The binder covers a patch of a bacterial Roadblock/LAMTOR2 domain-containing protein where a helix rich in small residues lies beside several strands and loops. The surface mixes nonpolar side chains with acidic ones. The binder is a nanobody (VHH), and residues are numbered sequentially along each chain, not by an antibody scheme.

Target sequence: MDENVLATVRRLPGVRSAHLLTPLTSVAGLGDLEASQLSLLSALVGALGQASEGTGVGALSEAMIEGLNGSIVARSLGEDIGAIVVTEAKANLGLIRLELRKLPRSSP

Starting nanobody: EVQLVESGGGQVETGGSLRLSCQASGSVSSVLNYAWFRQRPGKEREFVATINSLDGSTTYGSSVKGRFTISRDNAKSTVYLQMNSLKPEDTAVYYCYAQRLFKGSWGQGTQVTVSS

Predicted structure:
């Protein structure tokens, strides 16, 4: 998947960075997240997926973390690929989520 | 896809031990966590143990902590569940589970029966 798929999302007001996320490693995106931070986010997404399946909610599609200074939005783009968006406080999360839903999904 | 095949189930007396195995194949390099779940008769599926594929850290359900041990052989893509001090309430179908980034895969399960 080409990193250019995130270009529209990266231009949205309040977006600090956007990255493609794959298992264990891999960074594609504009921003300043370190590889260790992306690895941690990958592990957290995996844990959420396991919890979602284990409780009967089903496969993880989207997760959001809201902090005092911004948010992190994770959305599946395929079985082993997702988008991570880091935002400022007061970013329009509705618009960001809408644009993320427009992104193409990766084939297996 | 990740395919999971459990083995090692069977019948054992109270106080006994069993070791379950789960052979993983396919896209195994993309697995973030392996886990065991179980479904006891008349109950919903419940968490038993999980192991992180990267750092090997483990977490256990409260009813099995101290008695069960999850482990992994990276070279053989195999996950184990060592079950000691078995009780009748451990009787269940045990399922291996593999979590990739956004997709989970389940094995077909192996029956464990603990007789009094």
């Amino acid at each position: 998947m080409d990193e250019n798929v995130l270009a529209t999302v990266r231009r949205l007001p309040g977006v600090r960075s956007a990255h493609l996320l794959t298992p264990l490693t891999s960074v594609a995106g504009l921003g300043d997240l370190e590889a260790s931070q992306l690895s941690l986010l990958s592990a957290l997404v995996g844990a959420l997926g396991q919890a979602s399946e284990g409780t009967g909610v089903g496969a993880l599609s989207e997760a959001m973390i809201e902090g005092l200074n911004g948010s992190i939005v994770a959305r599946s783009l395929g079985e082993d690929i997702g988008a991570i968006v880091v935002t400022e406080a007061k970013a329009n999360l509705g618009l960001i989520r809408l644009e993320l839903r427009k992104l193409p999904r990766s084939s297996p | 896809e990740v395919q999971l095949v459990e083995s090692g189930g069977g019948q054992v007396e109270t106080g006994g031990s069993l070791r379950l195995s789960c052979q993983a194949s396919g896209s195994v390099s993309s697995v973030l966590n392996y886990a065991w779940f179980r479904q006891r008769p008349g109950k919903e599926r419940e968490f038993v143990a999980t192991i992180n594929s990267l750092d090997g850290s483990t977490t256990y359900g409260s009813s099995v902590k101290g008695r069960f041990t999850i482990s992994r052989d990276n070279a053989k893509s195999t996950v184990y569940l060592q079950m000691n001090s078995l009780k009748p309430e451990d009787t269940a179908v045990y399922y291996c589970y593999a979590q990739r980034l956004f997709k989970g895969s389940w094995g077909q399960g192996t029956q464990v029966t603990v007789s009094s």

All structures and binding effects here are predicted by computation, not measured in a laboratory. Each mutant is made from, and compared with, the template, meaning the best design so far.

## Mutant 1: S30E/N33G

In the binder's CDR1, S30 rests on target P23, while N33 only grazes target G46, A47 and Q50. When S30E/N33G is introduced into the template, predicted binding weakens. No reliable pose emerges, so contacts cannot show whether the added charge or the flexible glycine is responsible.

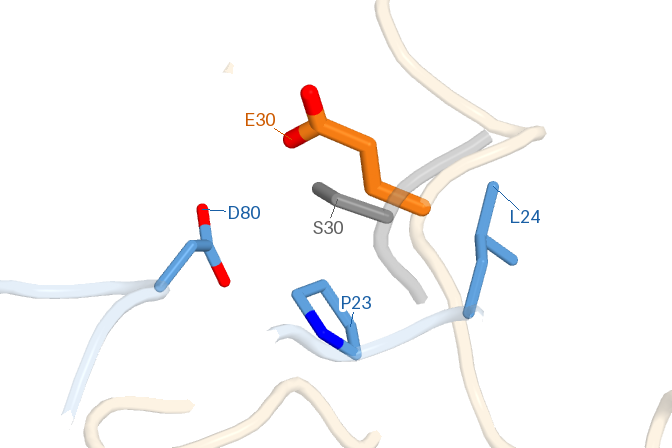
S30E near target P23, L24 and D80, with the old side chain gray, the new one orange and target residues blue. Throughout, dashed lines are the polar contacts of just the one model drawn; the discussion ignores those that don't recur across predictions.

## Mutant 2: L101Q

Binder L101, in CDR3, lies against target L21, T22, P23, V45, D80 and I81. I'd call L101Q neutral for predicted binding, and the template stays. The glutamine touches target S42 and D80 and hydrogen-bonds to the side chain and backbone of S42. These polar gains seem to balance the lost nonpolar packing.

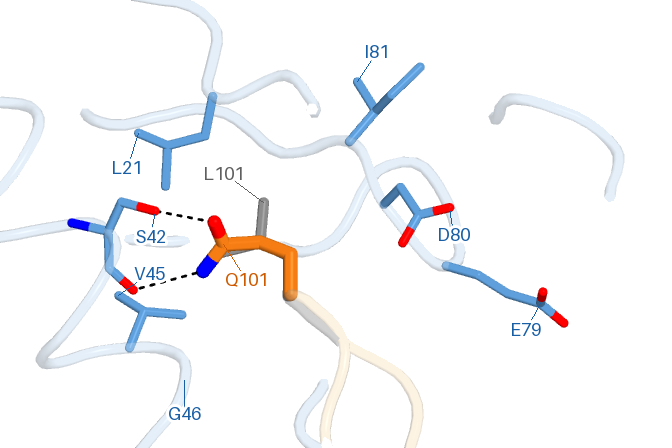
L101Q among target L21, S42, V45, D80 and I81.

## Mutant 3: S29R

Binder S29, in CDR1, just brushes target L24. Following S29R, the target is expected to be bound about as well as by the template, which is retained. The arginine finds no steady partner, which may explain the indifference. Elsewhere, binder N33 gains a hydrogen bond to the backbone of target G46, and binder R100 loses its packing against target E79.

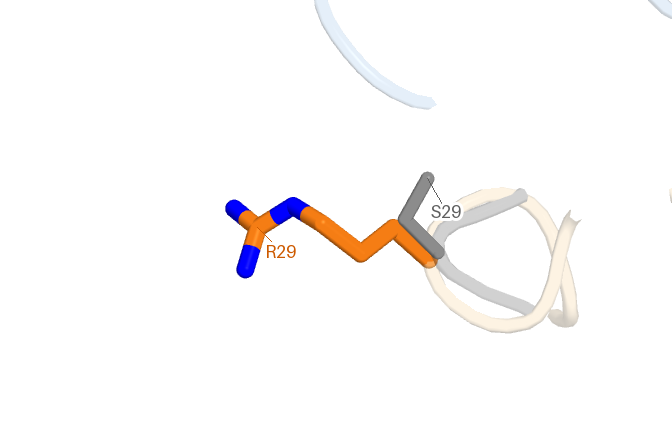
S29R, with no target residue close enough to be drawn.

## Mutant 4: S30I/L101Q

This pair alters binder S30, which touches target P23, and binder L101, which meets the patch around target L21 and V45. When S30I/L101Q is introduced, predicted binding improves, and the mutant becomes the template.

I30 reaches target L24 as well as P23. Q101 lies against target L21 and D80 and again hydrogen-bonds to S42. Since L101Q alone is neutral, the gain probably comes from isoleucine's larger nonpolar surface, at least in the company of Q101.

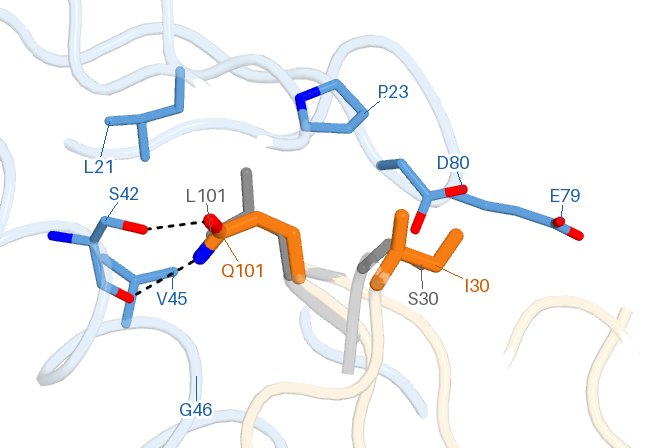
S30I/L101Q with target L21, P23, S42 and D80.

## Mutant 5: L32T/F102G

Binder L32, in CDR1, skims target S42 and G46. Binder F102, in CDR3, nestles among target V45, L60, R75, S76, E79, I81 and G82, and shares a backbone hydrogen bond with E79. I'd call L32T/F102G a heavy loser for predicted binding. The binder cannot be placed with confidence. Removing the well-packed ring is the likelier cause, though the pair does not separate the two mutations.

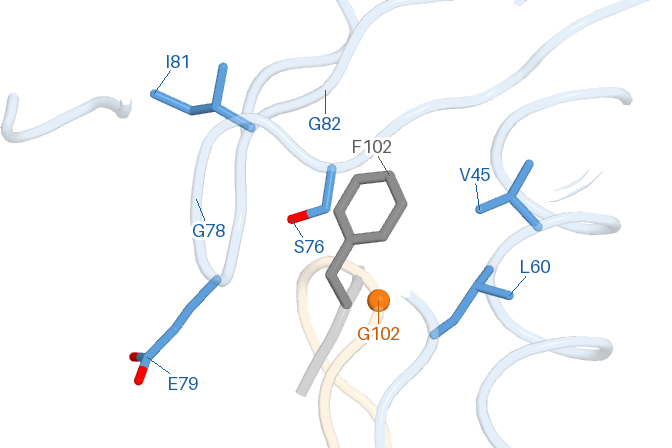
F102G laid onto the template's pose, with target V45, L60, E79 and I81.

## Mutant 6: Q101H

Binder Q101 hydrogen-bonds to target S42 and touches L21 and D80. Following Q101H, the target is predicted to be bound far worse than by the template. There is no trustworthy pose, but a rigid imidazole may be unable to put its polar atoms where glutamine's flexible amide can.

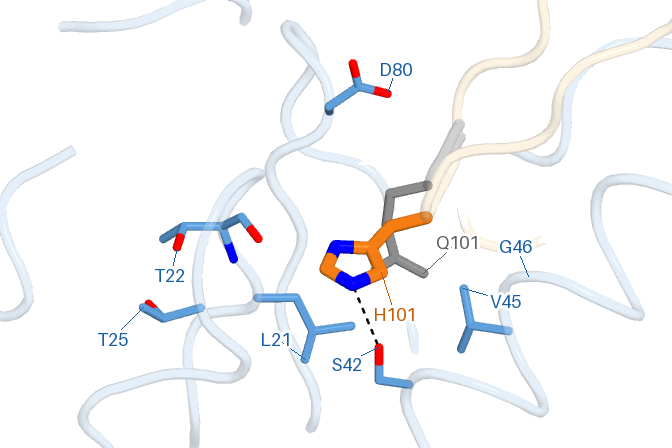
Q101H near target L21, T22, S42 and D80.

## Mutant 7: Y97N/R100F

In CDR3, binder Y97 lies on Q50 and E53 of the target helix, and binder R100 forms salt bridges with target E79 and D80. When Y97N/R100F is introduced, computed binding falls sharply, leaving no dependable pose. The pair removes both an aromatic contact and a positive charge facing an acidic loop, and either loss could matter.

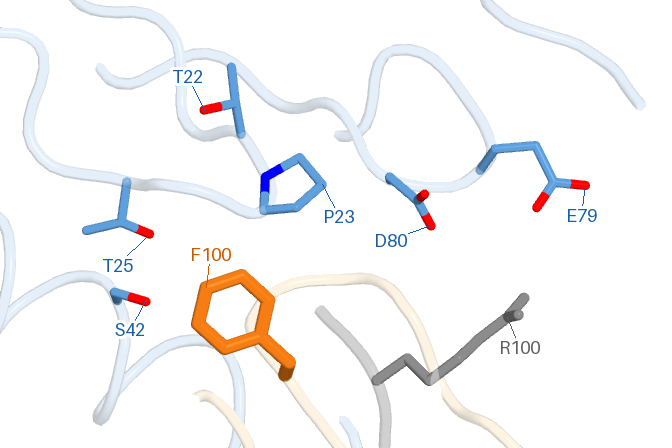
R100F near target T22, P23, E79 and D80.

## Mutant 8: S29D/Q99H

Binder S29 has only a glancing contact with target L24. Binder Q99, in CDR3, lies along target G46, G49 and Q50 and hydrogen-bonds to the Q50 backbone. I'd call S29D/Q99H a loser for modelled binding.

H99 keeps those contacts and adds a hydrogen bond to the backbone of target G46, while the backbone of binder G104 gains one to target E53. D29 has no stable partner. The contacts do not explain the loss, although an extra negative charge near an acidic surface might contribute.

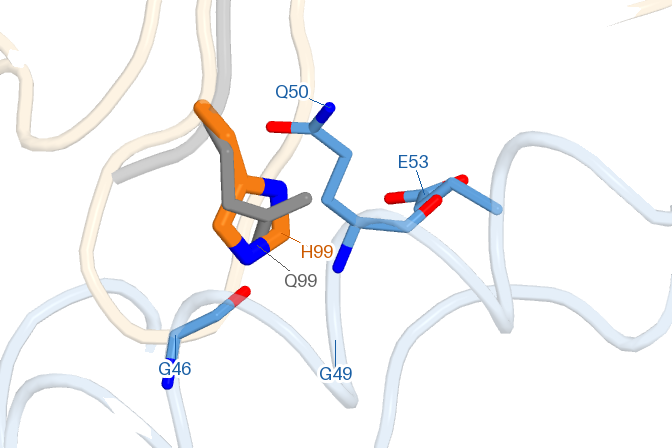
Q99H with target G46, G49, Q50 and E53.

## Mutant 9: Q101G

This mutation removes the binder side chain that reaches target S42, L21 and D80. Following Q101G, binding is expected to be much weaker than the template's. The pose is uncertain. Glycine presumably gives up both packing and side-chain hydrogen bonding, and may also loosen CDR3.

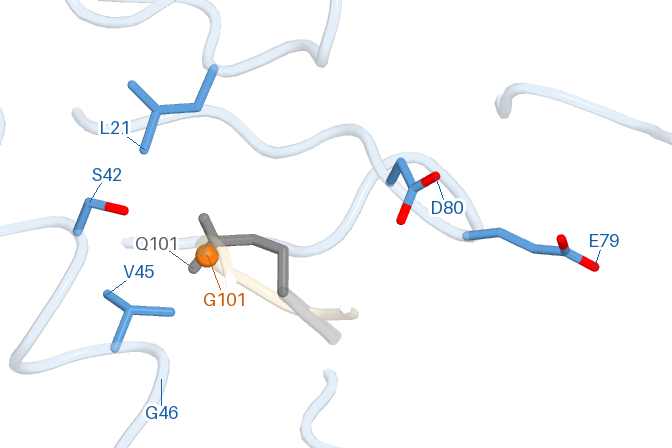
Q101G near target L21, S42, V45 and D80.

## Mutant 10: K103G

Binder K103, in CDR3, leans on target E79. When K103G is introduced, predicted binding improves, and the mutation joins S30I/L101Q in the template.

G103 makes a backbone-to-backbone hydrogen bond with target E79. Binder S29 now hydrogen-bonds to target D80, binder R45 bonds to the backbone of target E53, and binder Q101 touches target T22, though binder R100 stops packing against D80. Lysine looks like a natural partner for glutamate, but glycine probably lets the main chains settle closer together.

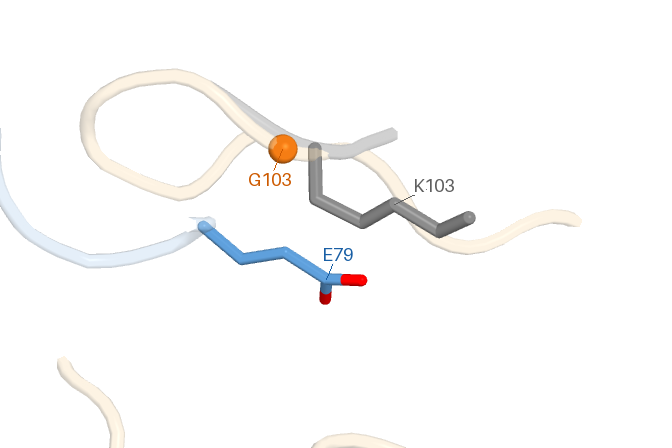
K103G beside target E79.

## Mutant 11: F102P

Binder F102 occupies the site lined by target V45, L60 and I81, with its backbone bonded to that of E79. I'd call F102P a severe loser for predicted binding. No convincing pose results. Proline lacks both the aromatic ring and a backbone NH, so it plausibly disturbs packing and backbone pairing together.

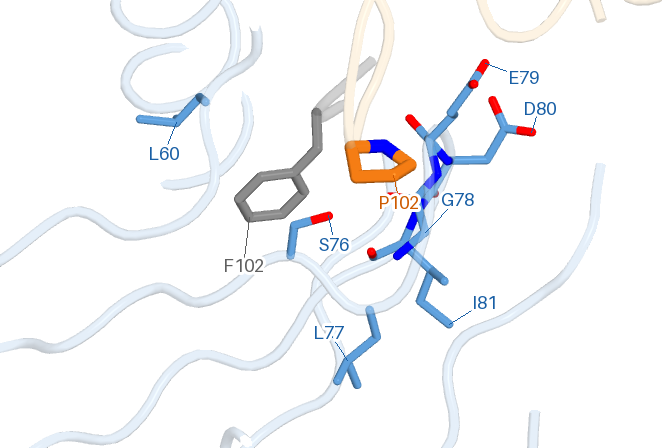
F102P laid onto the template's pose, with target L60, S76, E79 and I81.

## Mutant 12: Y97E

The ring of binder Y97 covers target Q50 and E53. Following Y97E, the target is predicted to be bound far more weakly than by the template. Without a reliable pose, we can only infer that losing the ring is costly and that target E53 may repel the new carboxylate.

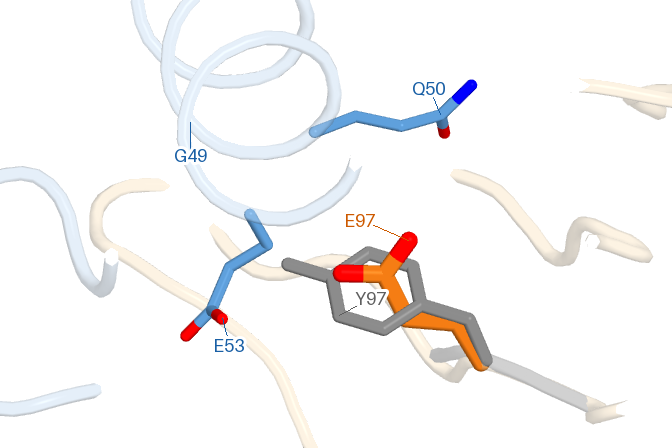
Y97E laid onto the template's pose, with target G49, Q50 and E53.

## Mutant 13: Q101W

Binder Q101 now touches target L21, T22, P23, S42 and D80, hydrogen-bonds to S42 and pairs its backbone with that of E79. When Q101W is introduced, modelled binding is greatly weakened. The binder's placement becomes doubtful. Tryptophan is probably too bulky for this space and a poor substitute for the amide at S42.

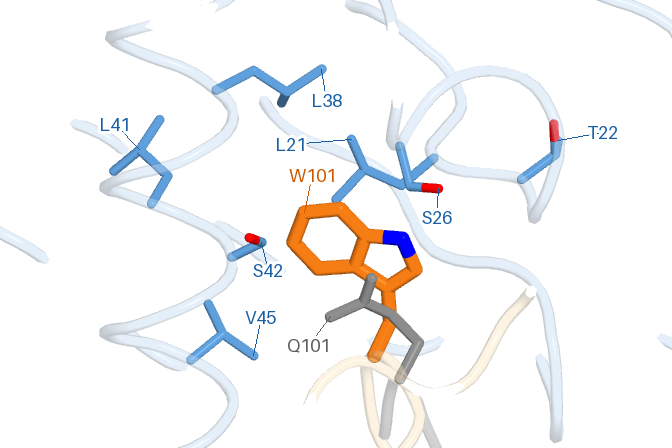
Q101W near target L21, L38, L41, S42 and V45.

## Mutant 14: G103T

Binder G103 meets target E79 through a main-chain hydrogen bond. I'd call G103T a major loser for computed binding. Threonine touches E79, but that bond disappears, as do the contacts that binder S29, R45 and Q101 gain with K103G. Both lysine and threonine lack this arrangement, which suggests that a side chain here obstructs it.

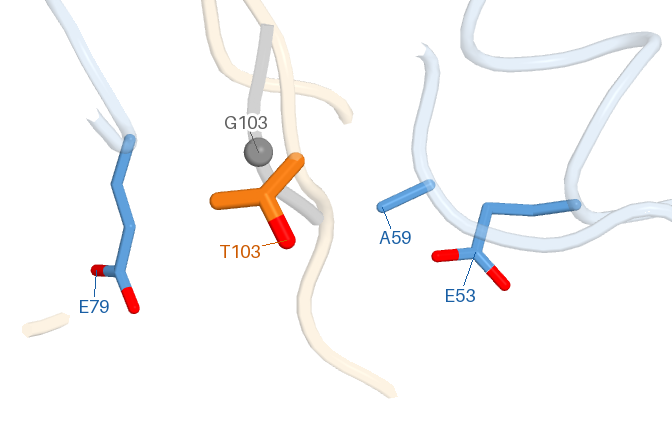
G103T with target E53, A59 and E79.

## Mutant 15: R100N/F102T

Binder R100 pairs its charge with target E79 and D80, while binder F102 sits among target V45, L60 and I81. Following R100N/F102T, binding is expected to be far poorer than the template's, and no pose is secure. Asparagine cannot form salt bridges and threonine is much smaller than phenylalanine, but their shares of the loss are unknown.

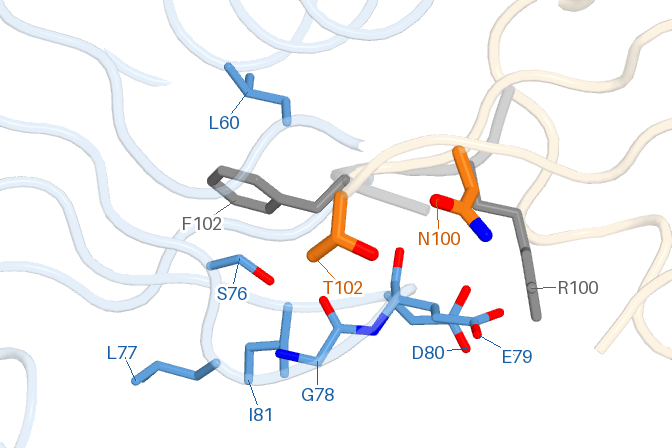
R100N/F102T laid onto the template's pose, with target L60, E79, D80 and I81.

## Mutant 16: Y97R

This mutation puts a positive charge where binder Y97 rests on target Q50 and E53. When Y97R is introduced, predicted binding drops steeply, with no credible pose. Arginine could in principle pair with E53, yet both charges fare badly here, which points to the lost aromatic ring as the common cause.

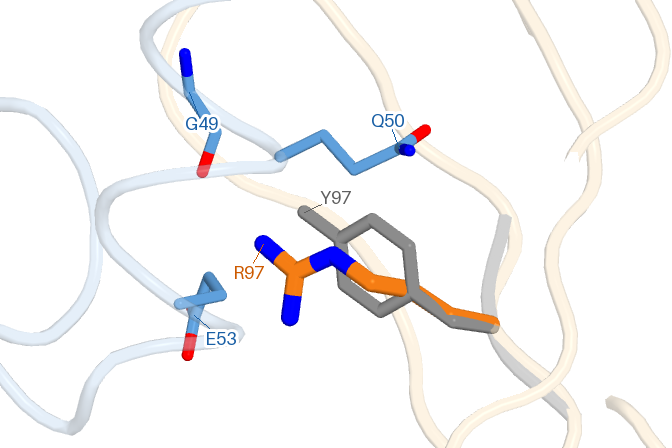
Y97R laid onto the template's pose, with target G49, Q50 and E53.

## Mutant 17: Y97F

Here binder Y97, lying against target Q50 and E53, loses its hydroxyl. I'd call Y97F a winner for predicted binding, and it is carried into the template.

F97 touches the same target residues, while binder R45 loses its hydrogen bond to the E53 backbone, so the contacts do not account for the gain. Perhaps the ring does the useful packing and the hydroxyl is costly to take out of water.

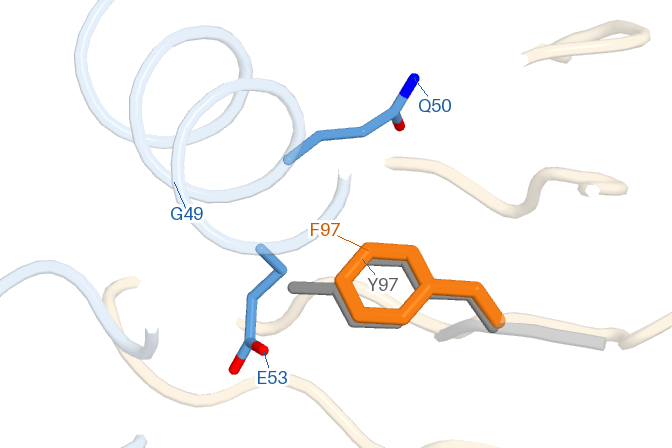
Y97F with target G49, Q50 and E53.

## Mutant 18: F102W

Binder F102 is surrounded by target V45, L60, R75, S76, E79, I81 and G82. Following F102W, the target is predicted to be bound far worse than by the template. The model offers no firm pose. Aromatic character alone seems insufficient, and the larger indole may not fit a site that accommodates a phenyl ring.

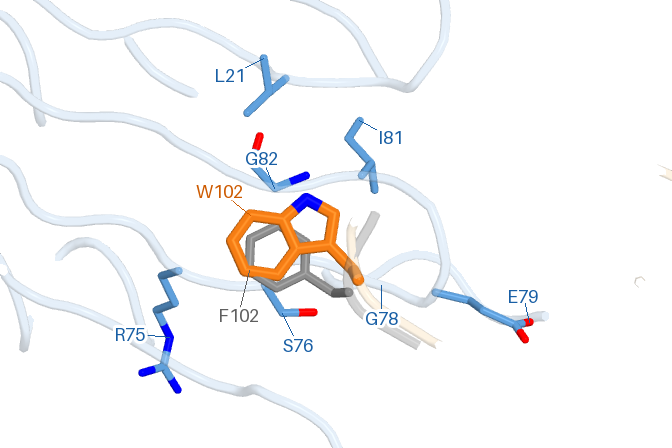
F102W near target R75, S76, E79, I81 and G82.

## Mutant 19: Q101L

This mutation restores the starting leucine at binder position 101, where glutamine hydrogen-bonds to target S42 and pairs its backbone with E79. When Q101L is introduced, predicted binding is greatly weakened.

Leucine packs broadly, adding target V45 and I81, and binder A35 now touches target Q50. However, position 101 loses its hydrogen bonds, and binder S29 loses its bond to target D80. The two residues perform alike in the starting design, so glutamine's value appears to depend on the other mutations, possibly on the backbone arrangement that G103 permits.

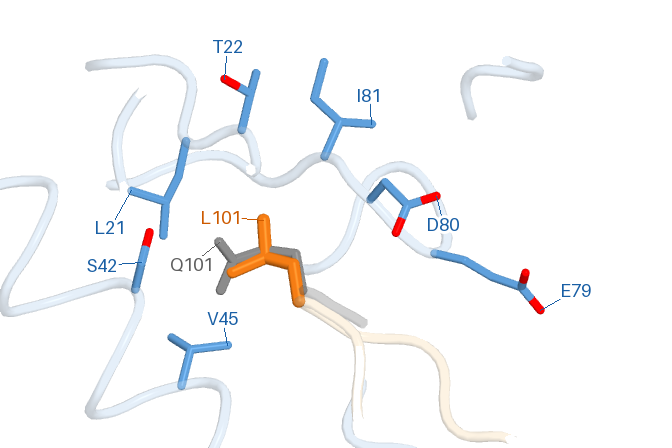
Q101L among target L21, S42, V45, D80 and I81.

## The final design and what the target wants

The best design is mutant 17, which carries S30I/Y97F/L101Q/K103G and is predicted to bind far better than the starting nanobody, with a confidently modelled interface.

Final sequence: EVQLVESGGGQVETGGSLRLSCQASGSVSIVLNYAWFRQRPGKEREFVATINSLDGSTTYGSSVKGRFTISRDNAKSTVYLQMNSLKPEDTAVYYCFAQRQFGGSWGQGTQVTVSS

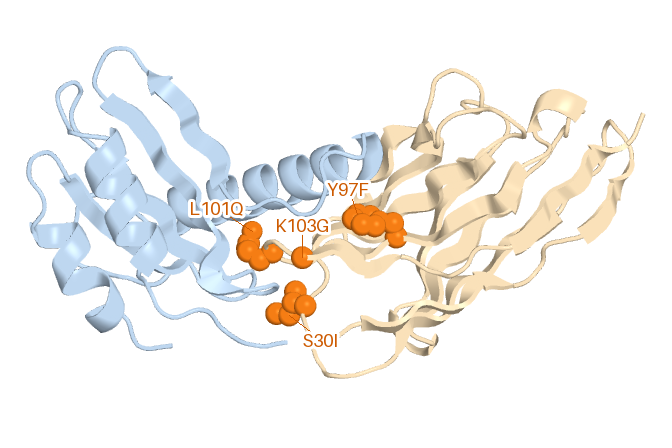
The whole final complex, with the target pale blue, the binder pale orange and the side chains that differ from the start as orange spheres.

The predictions favor an interface carried mainly by CDR3. Against the target helix, they favor phenylalanine at binder position 97, with binder Q99 lying alongside. At position 101 they favor glutamine, which hydrogen-bonds to target S42, and at 102 a phenylalanine among target V45, L60 and I81. Glycine at 103 appears to extend the backbone pairing with target E79. Binder R100 complements target E79 and D80, although it is never mutated alone. In CDR1, isoleucine at 30 suits target P23 and L24.

The predictions argue against a charge of either sign at binder position 97, a ring or glycine at 101, and a return to leucine there once the other mutations are in place. They also disfavor shrinking or enlarging F102 and putting lysine or threonine at 103. On this surface, they favor close fit and backbone pairing over added bulk or charge.